Student: Which surface of the target, an 8-oxo-dGTP diphosphatase from the Terrabacteria group, does this 82-residue minibinder cover?

The target is: MELVSILEVLNAEAARDSVQQLVVGAVVQHDDKVLLLQRPEEDFMGGIFELPSGKVEAGEALDAALIREVKEESGLDVAAIRDYLGSFDYTSGSGKKSRQFNFAVDVAASGPIELQEHDAYTWTALVEEPPVTDAVKNVLSKYRKLRS

The starting binder is: QRPAEPRRLTEAEARRAVEVMRARPGYEEYAEWLARKVASGALSAALRVVRDAESDDPDVLTLVVQRPSGTDRHGPPGIRLN

The predicted pose of the binder on its target:
Amino acid sequence: MELVSILEVLNAEAARDSVQQLVVGAVVQHDDKVLLLQRPEEDFMGGIFELPSGKVEAGEALDAALIREVKEESGLDVAAIRDYLGSFDYTSGSGKKSRQFNFAVDVAASGPIELQEHDAYTWTALVEEPPVTDAVKNVLSKYRKLRS
Amino acid sequence: QRPAEPRRLTEAEARRAVEVMRARPGYEEYAEWLARKVASGALSAALRVVRDAESDDPDVLTLVVQRPSGTDRHGPPGIRLN
Repeated sequence: MELVSILEVLNAEAARDSVQQLVVGAVVQHDDKVLLLQRPEEDFMGGIFELPSGKVEAGEALDAALIREVKEESGLDVAAIRDYLGSFDYTSGSGKKSRQFNFAVDVAASGPIELQEHDAYTWTALVEEPPVTDAVKNVLSKYRKLRS
Repeated sequence: QRPAEPRRLTEAEARRAVEVMRARPGYEEYAEWLARKVASGALSAALRVVRDAESDDPDVLTLVVQRPSGTDRHGPPGIRLN
């Protein structure tokens, strides 16, 4: 009804739109805070914060990829996948048409955080204005609206 | 040259990209980030141009950052530099 139906629609839309690379992103929430990860200084828009995110692997379902990427990039275990928060498109570093699908997720514990490719992390309250891209601002705006 | 393969962004191309992006709604954050890199002389070796995957026009290019790890980073939509 809810998640399974959403995932089927998202996959069909990506195929229709000739998306070459599926990407997932997570608004990881715990105790009314959201986890953001800081890009390395030398990266594109280095120093800016972003969602835990990564590529969906061949044959991997979107929800499995989401759980895996949260674990890989933050060390945290997803306890539940919640709201779909929309998508945005971009051209990847290898030149592929990419679509990032974003979801709110719960984690059972807020740590320990284990970073793989980010310089730092922060748990931010919803009322703060984090230094993020416009695409991520849009995702966080949808997240905040759904929390009323 | 193979437009499908990433190639290094030159300073001249970076200045042109800043101009083009500043003229387009929705490109402001990319334009200002790139302008700061140009002004400081700190263009990253990882900063490339490639043919835009969403366009059939070979003259529409996009700016990408490619990391050794292969971790994706979203960047600006395609623009015409030529």

Tutor: It covers a target loop running from Glu41 to Gly46, where acidic residues sit beside Phe44 and Met45, and nearby strands bearing Arg39, Lys55, Tyr90 and Gln100. All structures and binding effects here are computed, not measured.

Student: What happens on changing binder glycine 75 to aspartate?

Tutor: The mutation is predicted to be beneficial, and it is kept. The starting binder has no reliable placement on the target, so there are no earlier contacts to compare. Asp75, in a loop, forms a salt bridge with target Arg39 and a backbone hydrogen bond with target Gly93, which may help locate that loop.

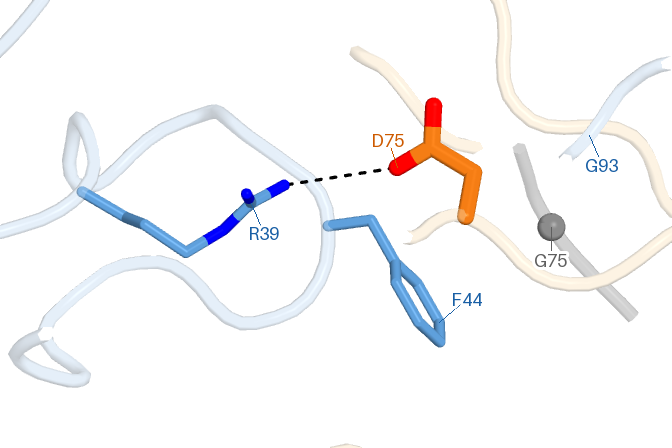
Binder glycine 75 to aspartate, with the old binder laid onto the new pose, the old residue gray, the new orange, and target Arg39, Phe44 and Gly93 blue. Here and below, any dashes link polar atoms that lie close in one sampled model; only those that persist from model to model count as bonds in the text.

Student: And glycine 78 to proline, in the same loop?

Tutor: The modelled interaction gets stronger, so the proline stays. Gly78 has no consistent contact, and Pro78 only grazes target Gly93. Elsewhere, binder Ser44 and Ala46 gain hydrogen bonds to the backbone of target Asp43 and Glu42, respectively. Proline may help by stiffening the loop.

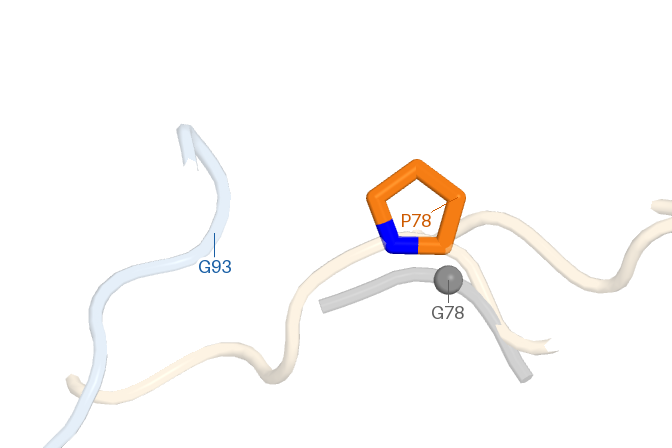
Binder glycine 78 to proline, beside target Gly93.

Student: What about aspartate 72 to asparagine?

Tutor: That is predicted to be neutral, and Asp72 remains. This loop aspartate hydrogen-bonds to target Gln21 and lies against Lys55 and Ser92, whereas asparagine just brushes target Arg39 and Asp43. The old contacts appear dispensable here.

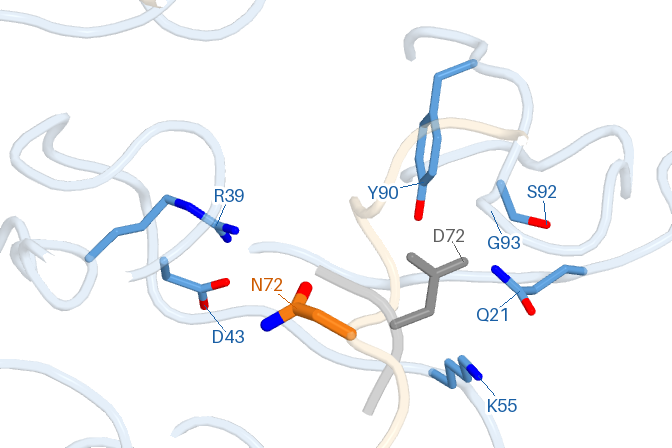
Binder aspartate 72 to asparagine, among target Gln21, Arg39, Asp43, Lys55 and Ser92.

Student: How does tryptophan 33 to phenylalanine fare, in the second helix?

Tutor: This mutant is expected to be a weaker binder, so Trp33 stays. Tryptophan rests against target Phe44, Met45 and Gly46 and hydrogen-bonds to the Gly46 backbone. Phenylalanine loses that bond and the Phe44 contact, probably because it is smaller and lacks the ring NH.

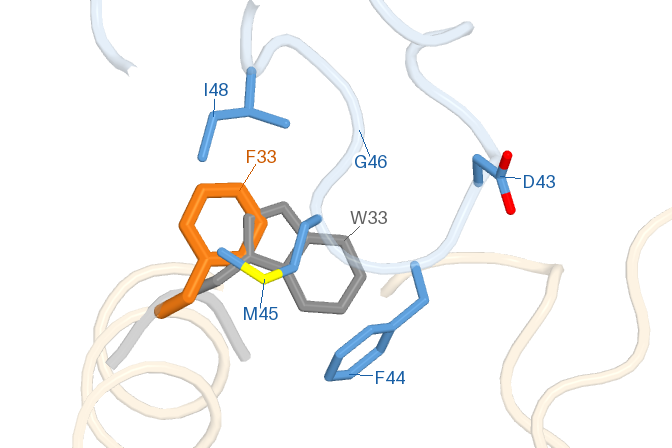
Binder tryptophan 33 to phenylalanine, with target Phe44, Met45 and Gly46.

Student: What does glycine 70 to lysine do?

Tutor: It is expected to enhance affinity and is carried forward. Gly70, in a loop, has no lasting partner, while lysine forms salt bridges with target Glu69, Glu72 and Glu73. Its positive charge plausibly suits that acidic patch. Binder Met21 and Ala46 also settle against target Phe44, although binder Ser44 and Ala46 lose their hydrogen bonds to the target loop.

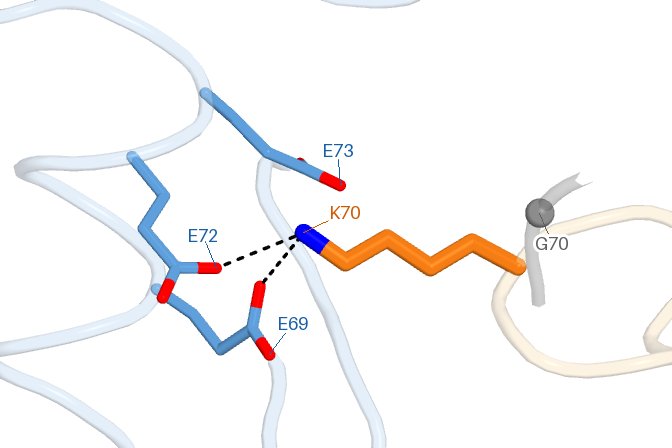
Binder glycine 70 to lysine, with the old binder laid onto the new pose, near target Glu69, Glu72 and Glu73.

Student: And alanine 46 to asparagine?

Tutor: The modelled interaction gets weaker, and alanine is retained. From its loop, Ala46 nestles against target Asp43 and Phe44. Asparagine trades this for a hydrogen bond to the backbone of target Glu42, and binder Lys70 loses its salt bridge with target Glu73. A small nonpolar side chain seems to fit better.

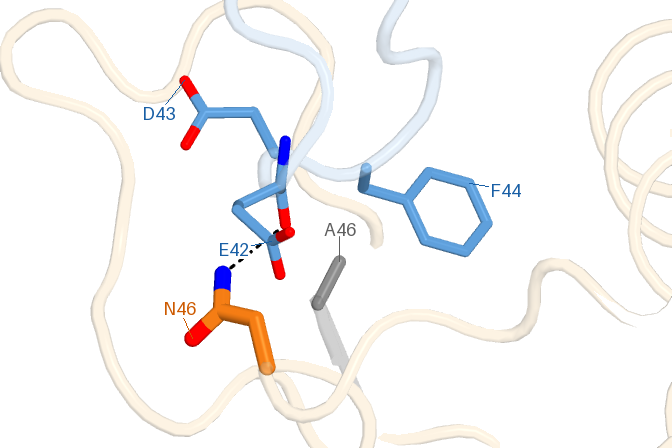
Binder alanine 46 to asparagine, beside target Glu42, Asp43 and Phe44.

Student: What if serine 44 to proline comes together with arginine 73 to proline?

Tutor: The pair is predicted to be beneficial, and both loop prolines join the best design so far. Binder Pro44 leans on target Glu42, where serine has no stable contact. Arg73 has a salt bridge with target Glu50, a hydrogen bond to Gln100, and packing against Phe88 and Tyr90. Pro73 instead touches target Lys55 and hydrogen-bonds through its backbone to Tyr90.

The binder also shifts. Its Ala45 and Ala46 make backbone hydrogen bonds with target Glu42, its Trp33 reaches target Ile48, and its Lys70 parts from target Glu69. This mutant cannot tell us how much each proline contributes.

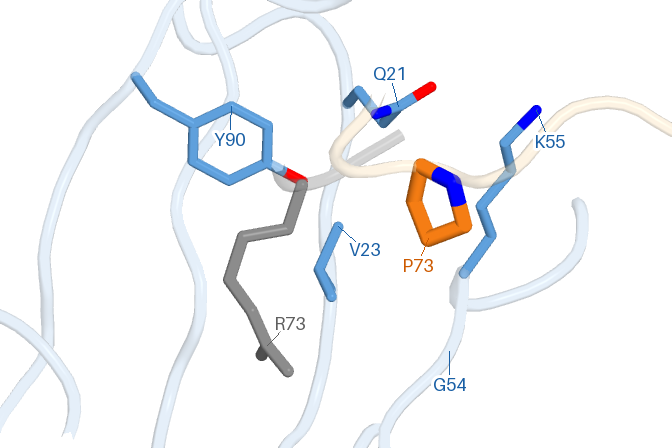
Binder arginine 73 to proline, with the old binder laid onto the new pose, near target Val23, Lys55 and Tyr90.

Student: What follows from changing proline 44 to threonine?

Tutor: It is expected to reduce affinity, so Pro44 stays. Threonine loses the contact with target Glu42, and binder Ala45 loses its backbone bond to that residue. Binder Trp33 also stops packing against target Gly46 and Ile48. Proline may hold the loop in a shape that supports these contacts.

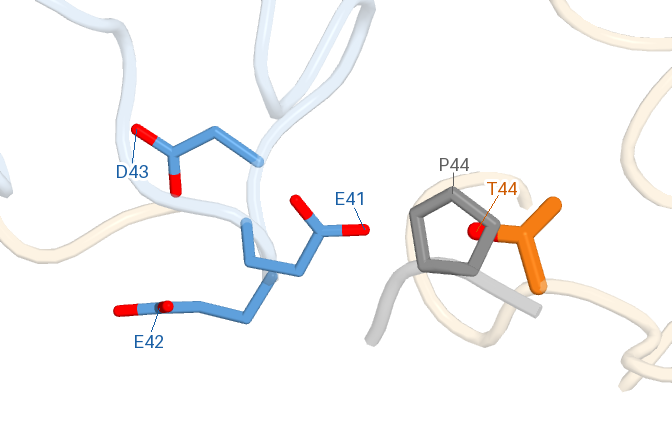
Binder proline 44 to threonine, beside target Glu41, Glu42 and Asp43.

Student: How about histidine 74 to phenylalanine?

Tutor: Predicted affinity is about the same, and His74 is retained. This loop histidine lies against target Tyr90 and hydrogen-bonds to Gln100. Phenylalanine contacts target Arg39, Phe44 and Met45 instead, perhaps an even exchange.

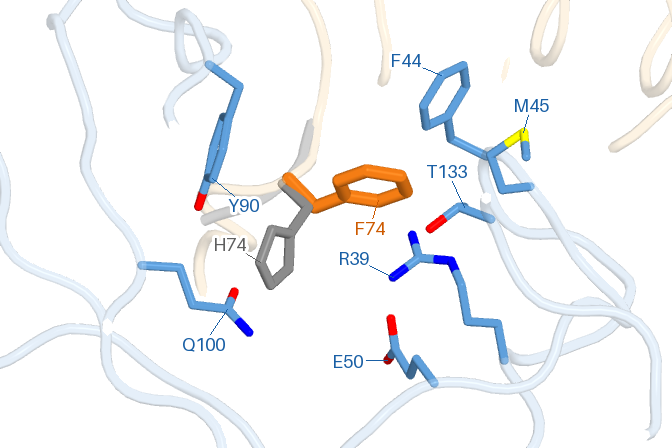
Binder histidine 74 to phenylalanine, among target Arg39, Phe44, Met45, Tyr90 and Gln100.

Student: And leucine 47 to valine, in the first strand?

Tutor: This too is predicted to be neutral, leaving Leu47 in place. Either side chain meets target Phe44, so the smaller hydrophobic group seems sufficient, even though binder Pro44 loses touch with target Glu42.

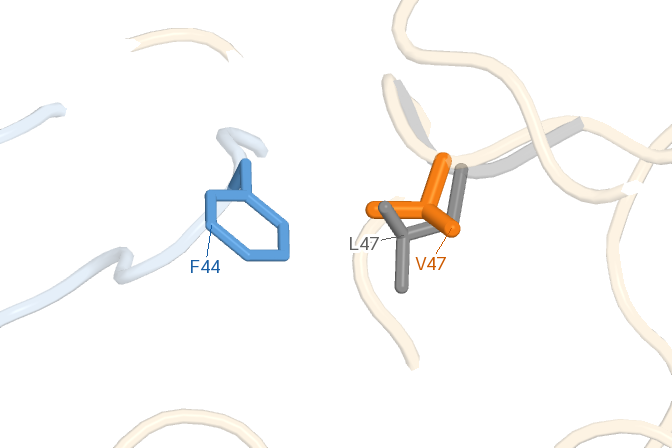
Binder leucine 47 to valine, beside target Phe44.

Student: What about tyrosine 30 to methionine combined with proline 44 to lysine?

Tutor: This mutant is expected to be a much weaker binder, and neither mutation is kept. Met30, in the second helix, touches target Phe44 and Met45 as tyrosine does, and binder Lys44 still touches target Glu42. However, binder Ala45 loses its backbone bond with Glu42, and binder Trp33 leaves target Ile48. The pair alone does not show which mutation is responsible.

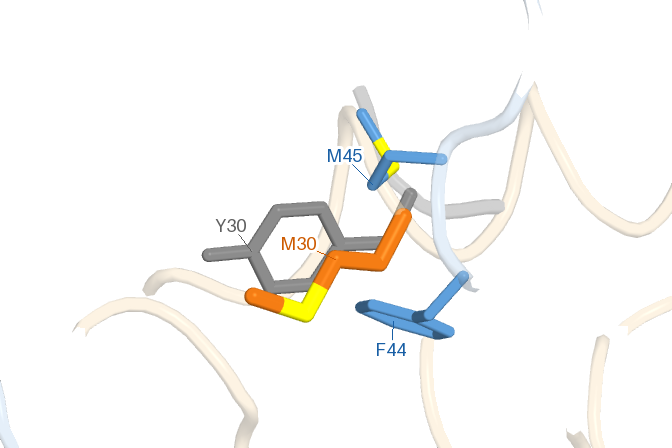
Binder tyrosine 30 to methionine, beside target Phe44 and Met45.

Student: And proline 44 to lysine by itself?

Tutor: It is predicted to be strongly deleterious, so proline remains. Lysine forms a salt bridge with target Glu42, yet binder Ala45 and Ala46 lose their backbone bonds to it. As with threonine, the likely cost is loop shape. This mutation could account for the double mutant's result, leaving the effect of Met30 unresolved.

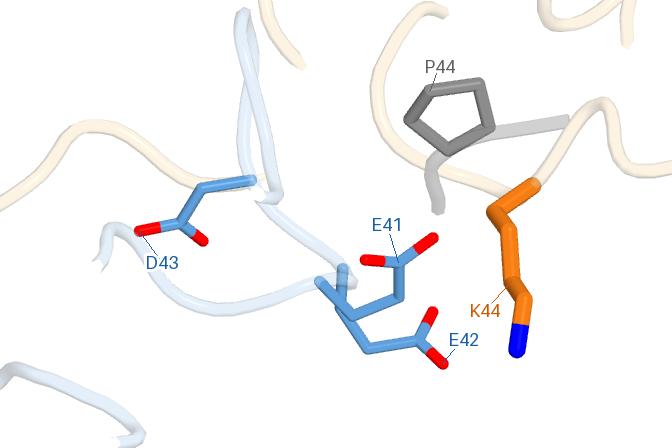
Binder proline 44 to lysine, beside target Glu41, Glu42 and Asp43.

Student: What does lysine 37 to glutamate do?

Tutor: The modelled interaction gets far weaker, and Lys37 stays. From the second helix, lysine forms a salt bridge with target Glu41, while glutamate finds no regular partner. The acidic target loop probably repels the added negative charge.

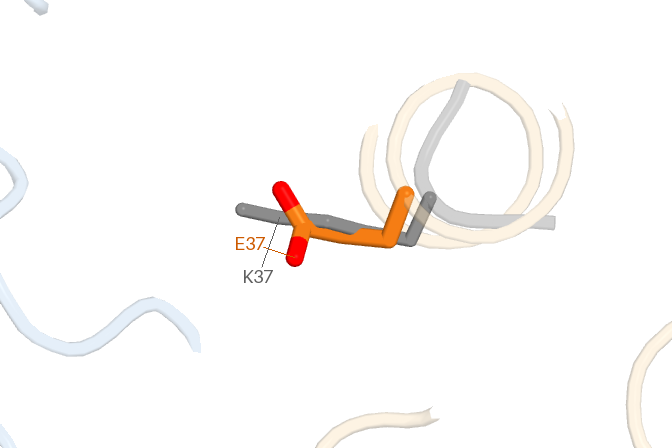
Binder lysine 37 to glutamate, with the old binder laid onto the new pose and no target residue close enough to draw.

Student: What about changing lysine 70 to glycine, its starting identity?

Tutor: That is expected to enhance affinity, so glycine returns in the best design so far. Neither residue now holds a contact with the target, so the contacts do not explain the gain. The earlier advantage of lysine may depend on the pose before the binder's shift.

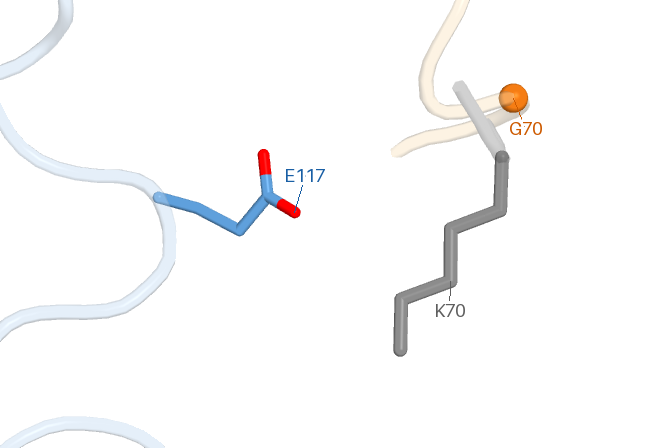
Binder lysine 70 to glycine, near target Glu117.

Student: How does lysine 37 to arginine compare?

Tutor: The modelled interaction is essentially unchanged, and lysine is kept. Arginine preserves the salt bridge with target Glu41, adding packing and a hydrogen bond to its backbone. Taken with the glutamate mutant, this suggests that positive charge is what matters.

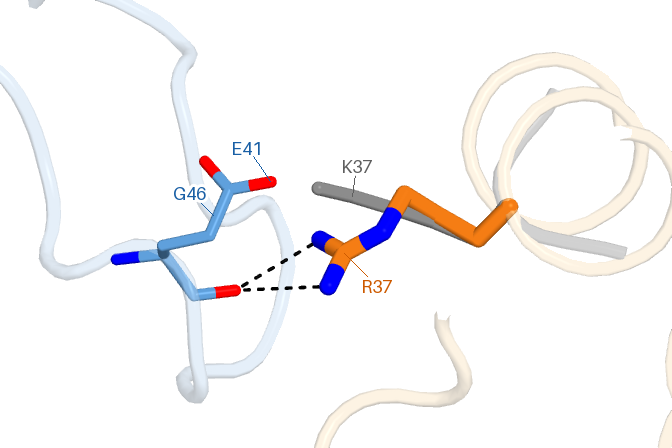
Binder lysine 37 to arginine, with target Glu41 and Gly46.

Student: And proline 73 to glutamine?

Tutor: It is predicted to be deleterious, so Pro73 stays. Glutamine keeps the contacts with target Val23, Lys55 and Tyr90 and adds hydrogen bonds to Ser53. Binder Asp72 also switches its salt bridge from target Arg39 to Lys55. Losing proline's rigidity may cost more than the new bonds return.

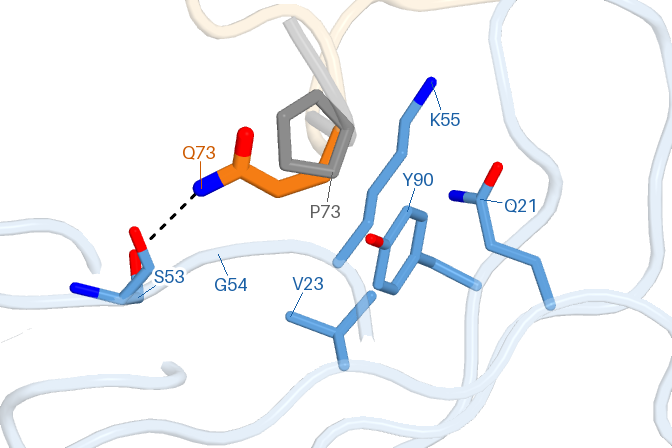
Binder proline 73 to glutamine, among target Val23, Ser53, Lys55 and Tyr90.

Student: What about valine 20 to isoleucine with histidine 74 to tyrosine?

Tutor: Together they are expected to reduce affinity, and neither is adopted. Binder position 20, in the first helix, has no persistent target contact either way. Tyr74 keeps histidine's contacts with target Tyr90 and Gln100 and adds Phe88, while binder Pro77 slips off target Thr91. These contacts offer no clear cause, and neither mutation can be singled out.

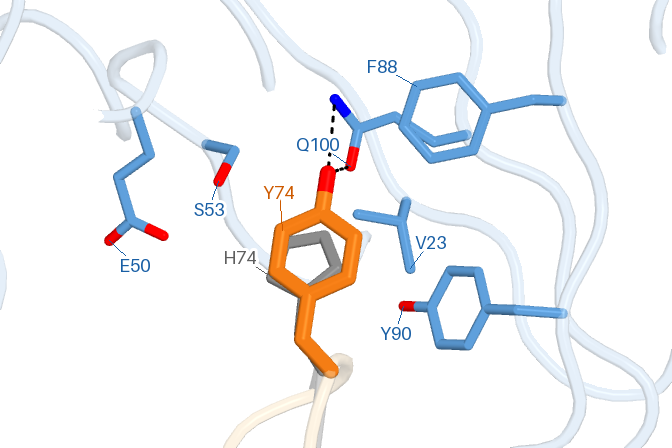
Binder histidine 74 to tyrosine, with target Phe88, Tyr90 and Gln100.

Student: Which design ranks highest overall?

Tutor: The one that differs from the start by Pro44, Pro73, Asp75 and Pro78. It is expected to be a much stronger binder, and its interface is predicted with confidence.

Its sequence is: QRPAEPRRLTEAEARRAVEVMRARPGYEEYAEWLARKVASGALPAALRVVRDAESDDPDVLTLVVQRPSGTDPHDPPPIRLN

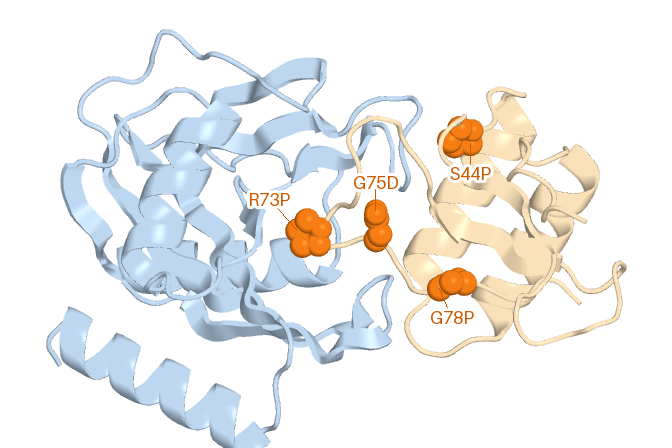
The whole final complex, with the target pale blue, the binder pale orange, and side chains that differ from the start as orange spheres.

Student: So what does this target want from a binder?

Tutor: The predictions favor hydrophobic cover for target Phe44 and Met45. Binder Tyr30 and Trp33 touch both, and binder Leu47, Val65 and Pro76 surround Phe44. Tryptophan is preferred at 33, where it also bonds to target Gly46, while 47 tolerates valine. Facing the acidic part of that target loop, they favor a positive side chain at binder position 37, proline at 44 and a small alanine at 46, with the binder backbone bonding to target Glu42.

In the binder's other contact loop, they favor Pro73 against target Val23 and Lys55, histidine or phenylalanine at 74, and aspartate and proline over glycine at 75 and 78. Asp75 retains its backbone bond to target Gly93, although the salt bridge with target Arg39 belongs to binder Asp72 in the final design.

The predictions argue against a negative charge at 37, a smaller ring at 33, asparagine at 46, and giving up proline at 44 or 73 for extra polar contacts.